# Side-chain chemistry at the interface of a minibinder with Cas4

A protein surface that mixes exposed hydrophobic groups with charged and polar ones poses a problem for any binder. Covering the former displaces water favorably, but covering the latter costs hydration that new interactions must repay. The site considered here, on the bacterial CRISPR-associated exonuclease Cas4, is such a surface, and the binder is an 88-residue miniprotein.

Target sequence: MSVTGTLVQSYAVCPRQAWLMARQMEPEREFELLVEGRLNQLEHYERSMKEIELPGMKIDRVRREGGRLVFSEIKKSTRYLPAARLQVGYYLLRLREEGIEASGEILVPKERFREEVELTPELEEKVSETVEKLERLLESYQPPPARRIRYCGKCAYAEFCWS

Starting binder sequence: MSLKELEKESEKVVKESDDPTISPEELKKLLEKHFGDRVKVKRFKNFLRVIDGDKEMFLKVVQKEEYVEIIFHGGGDPKNKVIKLERR

In silico complex, binder last:
Amino acid sequence: MSVTGTLVQSYAVCPRQAWLMARQMEPEREFELLVEGRLNQLEHYERSMKEIELPGMKIDRVRREGGRLVFSEIKKSTRYLPAARLQVGYYLLRLREEGIEASGEILVPKERFREEVELTPELEEKVSETVEKLERLLESYQPPPARRIRYCGKCAYAEFCWS
Amino acid sequence: MSLKELEKESEKVVKESDDPTISPEELKKLLEKHFGDRVKVKRFKNFLRVIDGDKEMFLKVVQKEEYVEIIFHGGGDPKNKVIKLERR
């Protein structure tokens, strides 16, 4: 099973959720497949692009005409903001590994919220630690035990975890 | 019972069902009938959680056109067990 941006966010919310999600569905490299296909097209358009749509990310346009790409992640709320930062950080790290300098942003239209995300050394360290822990989790034969946390109230797996 | 026993009994239920079109809900009901009140079975979509006290394991029901695969996760065997139910 392989790491994805969705699993990075899920792990940051609840490791048990990430374990269950990965096994319930086939592991998807959805971001990697989408980014690879879109990266090839993106590099072709980089110098002239004003608006780009990437599968899994809904970007109305590319910002920073100075040659840097800015990717937007649209969320329904700021409830999981730290997890969203890790997800965006993971995407930026993957783009940098492909030689693409970019920054990201998190948009929550219903809350009129916007936050820029830069791949700082601090964020990179947190992302790398999260990915390493997630990789070990995905290889684990047993899931982490169910633990009641504040996020359980809206978790799709709530009834599955609790009697 | 031990995880190995829970897995083996669940495997027996799966094999005896002999139904290449079995749904997750149908398998849940068969497991519940077999185990009675001792074991609880929870379902979320195609994933079943089989619970005996503090022990748990999971079955994934993967329906294909001509057969169904039942994949065991977290049982007594460190290798995931796969059982294929197909038309004879």
């Amino acid at each position: 099973m392989s790491v994805t941006g969705t699993l990075v966010q899920s792990y940051a919310v609840c490791p048990r959720q990430a374990w269950l999600m990965a096994r319930q569905m086939e592991p998807e490299r959805e971001f990697e497949l989408l980014v690879e296909g879109r990266l090839n097209q993106l590099e072709h358009y980089e110098r002239s692009m004003k608006e780009i749509e990437l599968p899994g990310m809904k970007i109305d346009r590319v910002r920073r005409e100075g040659g840097r790409l800015v990717f937007s992640e649209i969320k329904k709320s700021t409830r999981y903001l730290p997890a969203a930062r890790l997800q965006v950080g993971y995407y930026l790290l993957r783009l940098r590994e492909e030689g693409i300098e970019a920054s990201g942003e998190i948009l929550v239209p219903k809350e009129r919220f916007r936050e820029e995300v830069e791949l700082t050394p601090e964020l990179e360290e947190k992302v790398s630690e999260t990915v390493e822990k997630l990789e070990r989790l995905l290889e684990s034969y047993q899931p982490p035990p169910a633990r009641r946390i504040r996020y359980c109230g809206k978790c799709a797996y709530a009834e599955f975890c609790w009697s | 019972m031990s995880l190995k026993e829970l897995e083996k009994e669940s495997e027996k239920v799966v094999k005896e069902s002999d139904d290449p079109t079995i749904s997750p809900e149908e398998l849940k009901k068969l497991l519940e009938k077999h185990f009675g009140d001792r074991v609880k079975v929870k379902r979320f979509k195609n994933f079943l959680r089989v619970i005996d006290g503090d022990k748990e394991m999971f079955l994934k029901v993967v329906q294909k056109e001509e057969y169904v695969e039942i994949i065991f996760h977290g049982g007594g065997d460190p290798k995931n067990k796969v059982i294929k139910l197909e038309r004879r």

All structures and effects on binding described here are computed predictions, not laboratory measurements.

On the target, helices present W19, L20 and F160 alongside R16, R23 and Q24, while loops supply Y141, Q142, P143 and S163. The binder approaches mainly with its β-strands. Its F44 lies against target Q24, A156, Y157 and F160, and its backbone hydrogen-bonds to Q24. Each candidate is compared with the working design, the best-ranked sequence at that point, which initially is the starting binder.

## K42H

K42H gives a worse predicted binder. In the binder's first strand, K42 rests against target F160 and S163, whereas histidine keeps only S163. Binder F44 and K60 also lose contact with target Q24. A short, polar ring probably substitutes poorly for the flexible hydrocarbon stem of lysine, and the mutation is discarded.

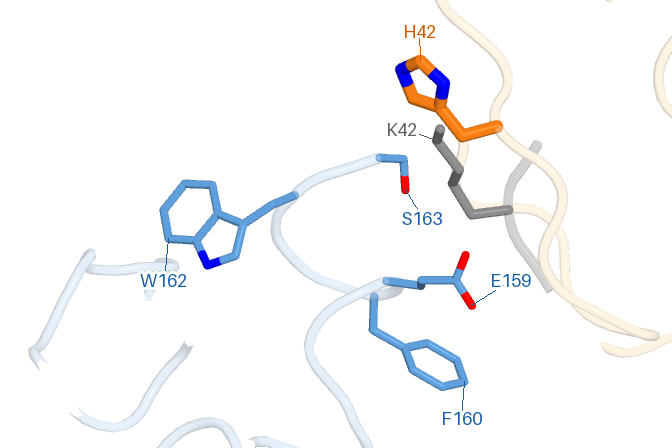
K42H beside target E159, F160, W162 and S163, with the old side chain in gray, the new one in orange and target residues in blue. Only one of the repeated predictions is pictured each time, with dashes for its possible hydrogen bonds; the text follows the consensus of the predictions, so the two can differ.

## K42L

When K42L is introduced into the working design, predicted binding improves. Leucine meets the same target residues as lysine, F160 and S163. Together with the histidine result, this suggests that the position benefits from aliphatic carbon against the aromatic ring and has no need of a charge. K42L is carried forward.

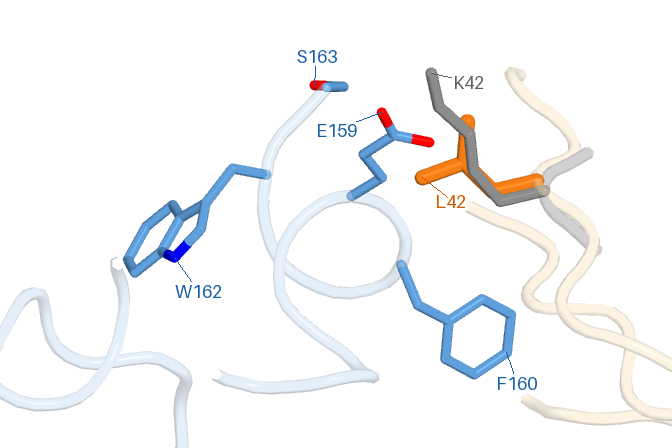
K42L near target E159, F160, W162 and S163.

## F47M, R49A and P78Y

Following F47M, R49A and P78Y, the modelled complex is more stable. In the working design, F47 of the second strand contacts only target F160; the more flexible methionine reaches R23 and Q24 as well. On the same strand, R49 hydrogen-bonds to the backbone of target F160 and C161, but brings a positive charge close to target R16. Alanine gives up both the bonding and the likely repulsion while still touching F160.

In a binder loop, Y78 lies against target Y141 as proline did, though without the backbone hydrogen bond. Binder N46 also gains a hydrogen bond to target Q24. Broader packing and charge relief are both plausible causes, but no single mutation can be credited. All three are kept.

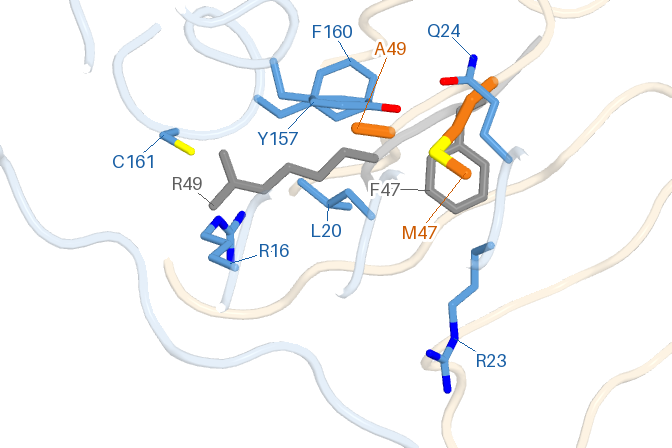
F47M and R49A with target R16, L20, R23, Q24, Y157, F160 and C161.

## V50L

V50L brings essentially no change in predicted binding. Neither valine nor leucine at this second-strand position makes lasting contact with the target, so the extra carbon has nothing there to cover. The working design retains V50.

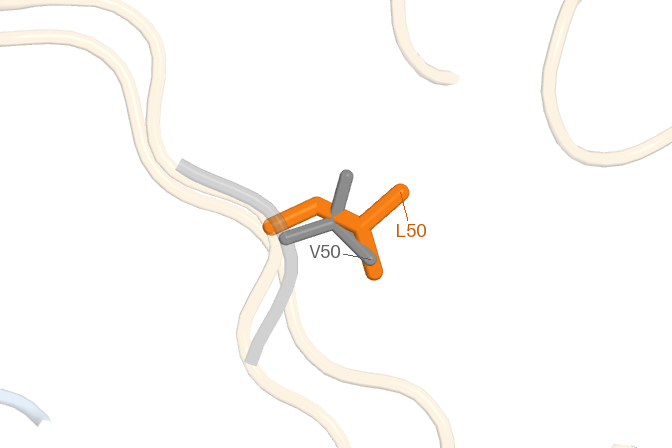
V50L, with no target residue close enough to be drawn.

## R43I, K60D and V62K

When R43I, K60D and V62K enter the working design together, predicted binding declines sharply. Binder positions 43 and 62 are peripheral: the first grazes target F160 before the change and E159 and F160 after it, and the second loses a marginal contact with target E26.

K60, in the third strand, is more deeply engaged, hydrogen-bonding to the backbone of target R23 and M25 and lying along Q24. Aspartate is shorter, cannot donate those bonds and only brushes R23 and Q24. Binder Y78 also loses its packing against target Y141. K60D is the likeliest cause, although this candidate does not isolate it, and none of the three is kept.

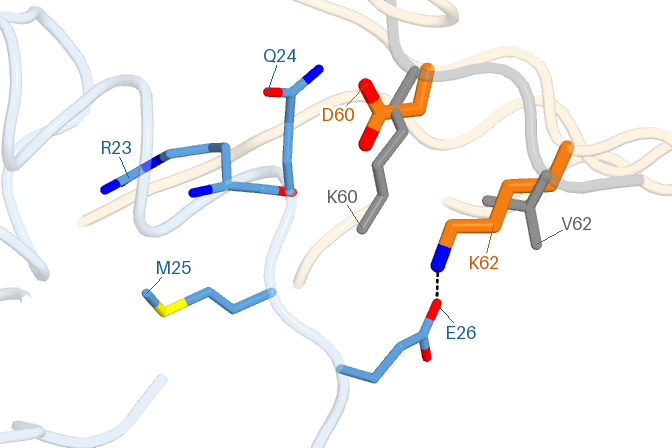
K60D and V62K near target R23, Q24, M25 and E26.

## F58L

Following F58L, the complex is predicted to be far less stable. F58 projects from the binder's third strand into a hydrophobic patch formed by target W19, L20, P143 and F160. With leucine, the binder can no longer be placed reliably on the target. Hydrophobicity alone thus seems insufficient, and the patch probably needs the size and flat face of the ring. F58 stays.

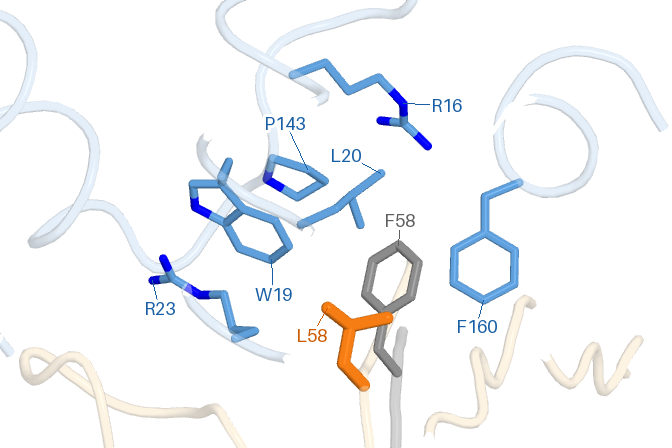
F58L among target R16, W19, L20, R23, P143 and F160.

## L3I, K40E and F58N

L3I, K40E and F58N together give a much worse predicted binder. Beforehand, L3 in the first helix only skims target Q142, K40 in the first strand hydrogen-bonds to the backbone of target S163, and F58 fills the hydrophobic patch. The candidate has no dependable binding arrangement, so its new contacts cannot be read. A small polar amide at position 58 could be enough to explain this, given the leucine result, but the other mutations may contribute. All are discarded.

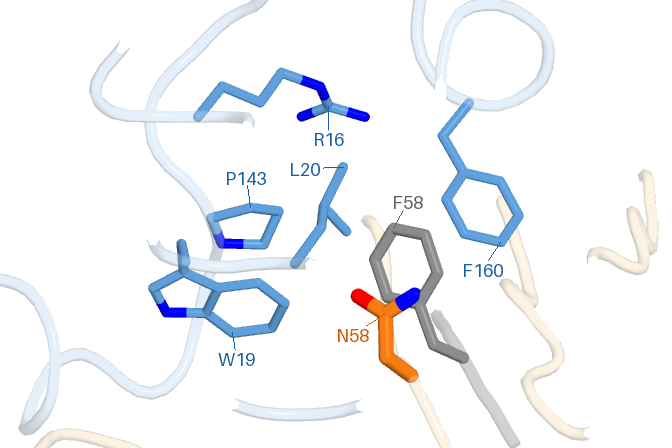
F58N with target R16, W19, L20, P143 and F160.

## K60E

When K60E is introduced, predicted binding falls steeply. Like aspartate, glutamate loses the hydrogen bonds to the backbone of target R23 and M25 and keeps only glancing contact with R23 and Q24. Binder F44 also loses its packing against Q24, and binder G74 its backbone hydrogen bond to target Q142.

The longer acid does not rescue the position. Both results are consistent with target backbone carbonyls that welcome a positive donor and disfavor a carboxylate, despite the nearby arginine. K60 is retained.

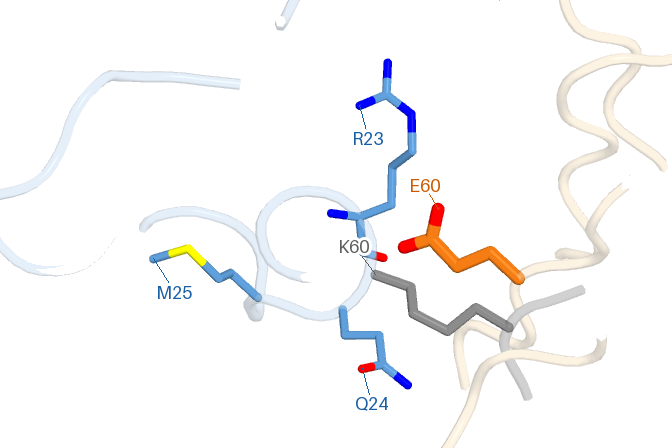
K60E beside target R23, Q24 and M25.

## K40E

Following K40E alone, the modelled complex is much less stable. Glutamate still hydrogen-bonds to target S163, though the lysine's bond to its backbone is gone. Binder L3 settles against target Y141 and Q142, and a backbone hydrogen bond to Q142 passes from binder G74 to E56.

These contacts do not readily explain so large a loss. S163 ends the target chain shown, so an acid may be repelled by the terminal carboxylate, but this is conjecture. The working design keeps K40.

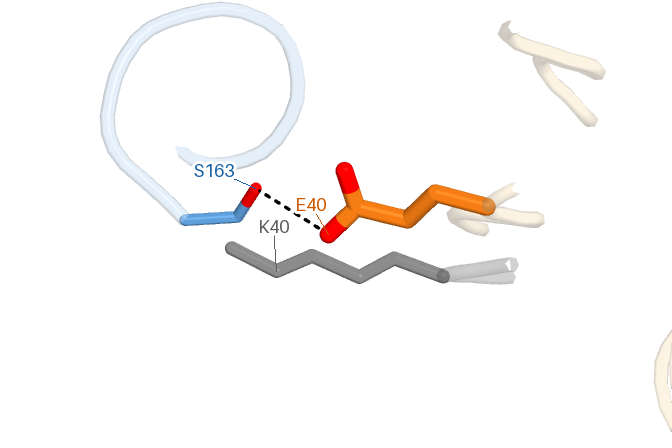
K40E next to target S163.

## M47S

M47S yields a far worse predicted binder. Methionine spans target R23, Q24 and F160, whereas serine hydrogen-bonds to the backbone of target E26 in a shifted pose. Binder F44, N46 and K60 all lose interactions with target Q24. A large nonpolar side chain, whether phenylalanine or methionine, appears to hold this part of the interface in register. M47 remains.

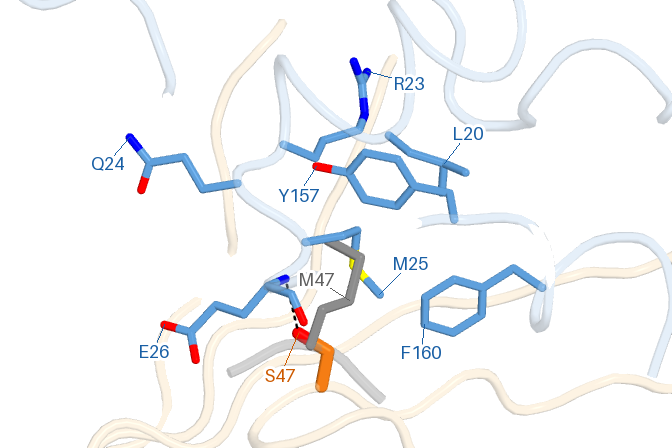
M47S with target L20, R23, Q24, M25, E26, Y157 and F160.

## L3M

When L3M is introduced, predicted binding holds about steady. Both side chains only brush target Q142 from the binder's first helix, so exchanging one nonpolar residue for another alters little. The mutation is not adopted.

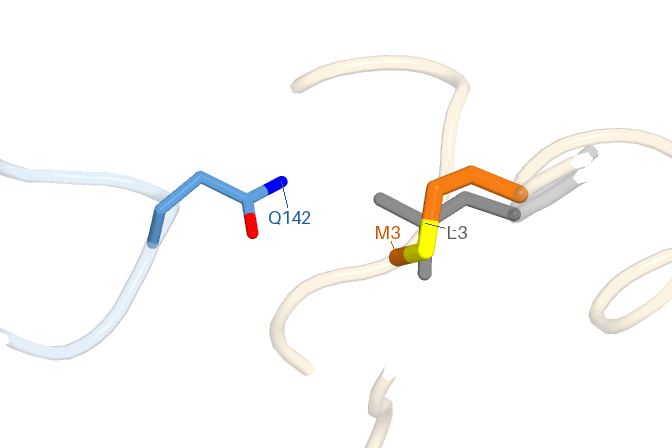
L3M near target Q142.

## H73Y

Following H73Y, the complex is predicted to be more stable. Both residues lie against target R23 from the binder's fourth strand, but the larger tyrosine ring may offer a better face for arginine, as in a cation–π interaction. In the adjoining loop, the backbones of binder G75 and K79 gain hydrogen bonds to target Y141, so some of the benefit may be indirect. H73Y joins the working design.

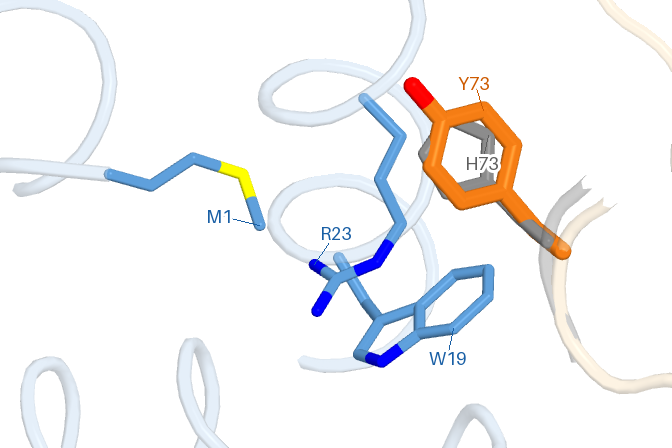
H73Y with target M1, W19 and R23.

## Y73D

Y73D makes a much worse predicted binder. Aspartate forms a salt bridge and a backbone hydrogen bond with target R23, and touches Y141. Elsewhere, binder M47 gains target L20, E56 gains P143, and G75 now bonds to the backbone of Y141. However, binder K60 loses its packing with target Q24, as does Y78 with Y141.

The ordering of tyrosine, histidine and aspartate suggests that a ring against R23 is worth more than an opposite charge, which is costly to strip of water. Y73 is retained.

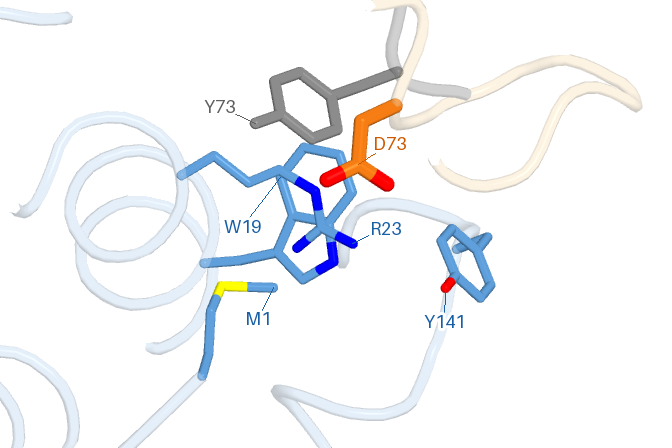
Y73D with target M1, W19, R23 and Y141.

## A49D

When A49D is introduced, predicted binding declines severely. Alanine sits against target F160, and with aspartate no trustworthy pose emerges. Although an acid might seem to complement target R16, it would probably crowd the F160 ring and the backbone carbonyls that accepted hydrogen bonds from the original arginine. A49 stays.

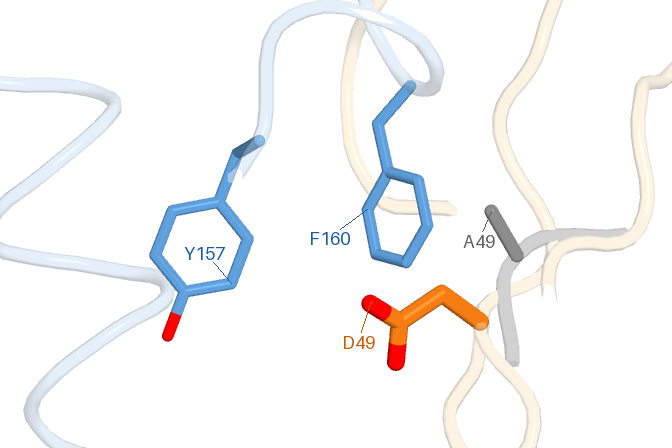
A49D laid onto the earlier design's pose, with target Y157 and F160.

## E56Y

Following E56Y, the complex is expected to be far less stable. E56, in the binder's third strand, forms a salt bridge with target R16, and the tyrosine variant cannot be positioned with confidence. Loss of the charge pair, added bulk or both may be responsible. The working design keeps E56.

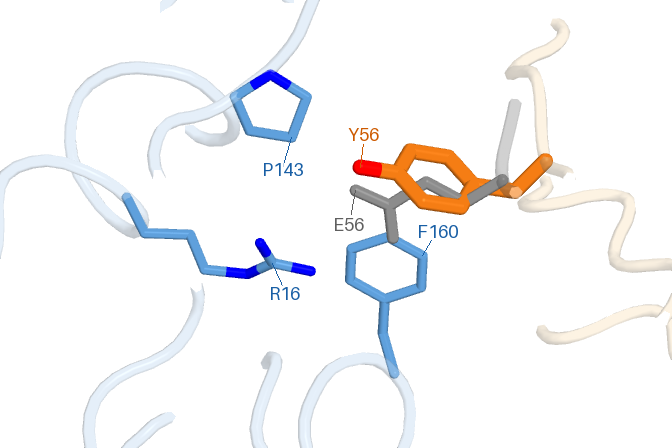
E56Y beside target R16, P143 and F160.

## The final design

The best design overall carries K42L, F47M, R49A, H73Y and P78Y. It is predicted to bind far better than the starting sequence, and its interface is modelled with confidence.

Final binder sequence: MSLKELEKESEKVVKESDDPTISPEELKKLLEKHFGDRVKVLRFKNMLAVIDGDKEMFLKVVQKEEYVEIIFYGGGDYKNKVIKLERR

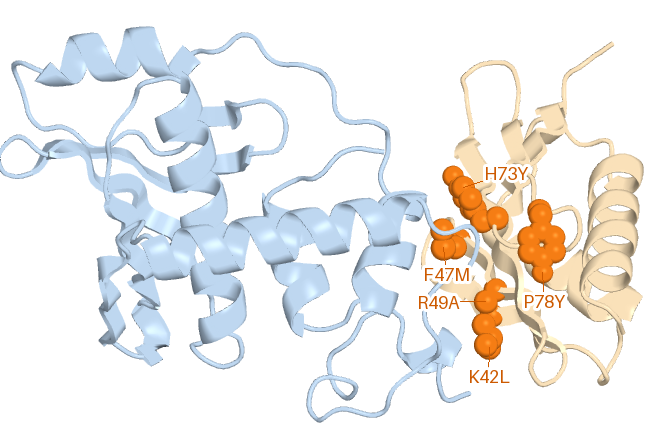
The final complex, with the target in pale blue, the binder in pale orange and side chains that differ from the start as orange spheres.

## What the target asks of a binder

The predictions favor a nonpolar center built around target F160, with phenylalanine at binder position 58, leucine at 42 and a large hydrophobic residue such as methionine at 47. Alanine at 49 suits this arrangement, although it, M47 and Y78 are introduced only as a group. Binder F44, never varied, bridges target Q24 and F160.

Around this center, the predictions favor lysines at 40 and 60 to bond with the target backbone, glutamate at 56 to pair with target R16, and tyrosine at 73 against target R23, with the following loop bonded to target Y141. Conservative changes at positions 3 and 50 make little difference.

The predictions disfavor smaller residues at 58, serine at 47, histidine at 42, tyrosine at 56, and acids at 40, 49, 60 and 73. A nearby target arginine is not in itself a reason to place a negative charge, since this site appears to reward close nonpolar packing and satisfied backbone carbonyls more than an added ion pair.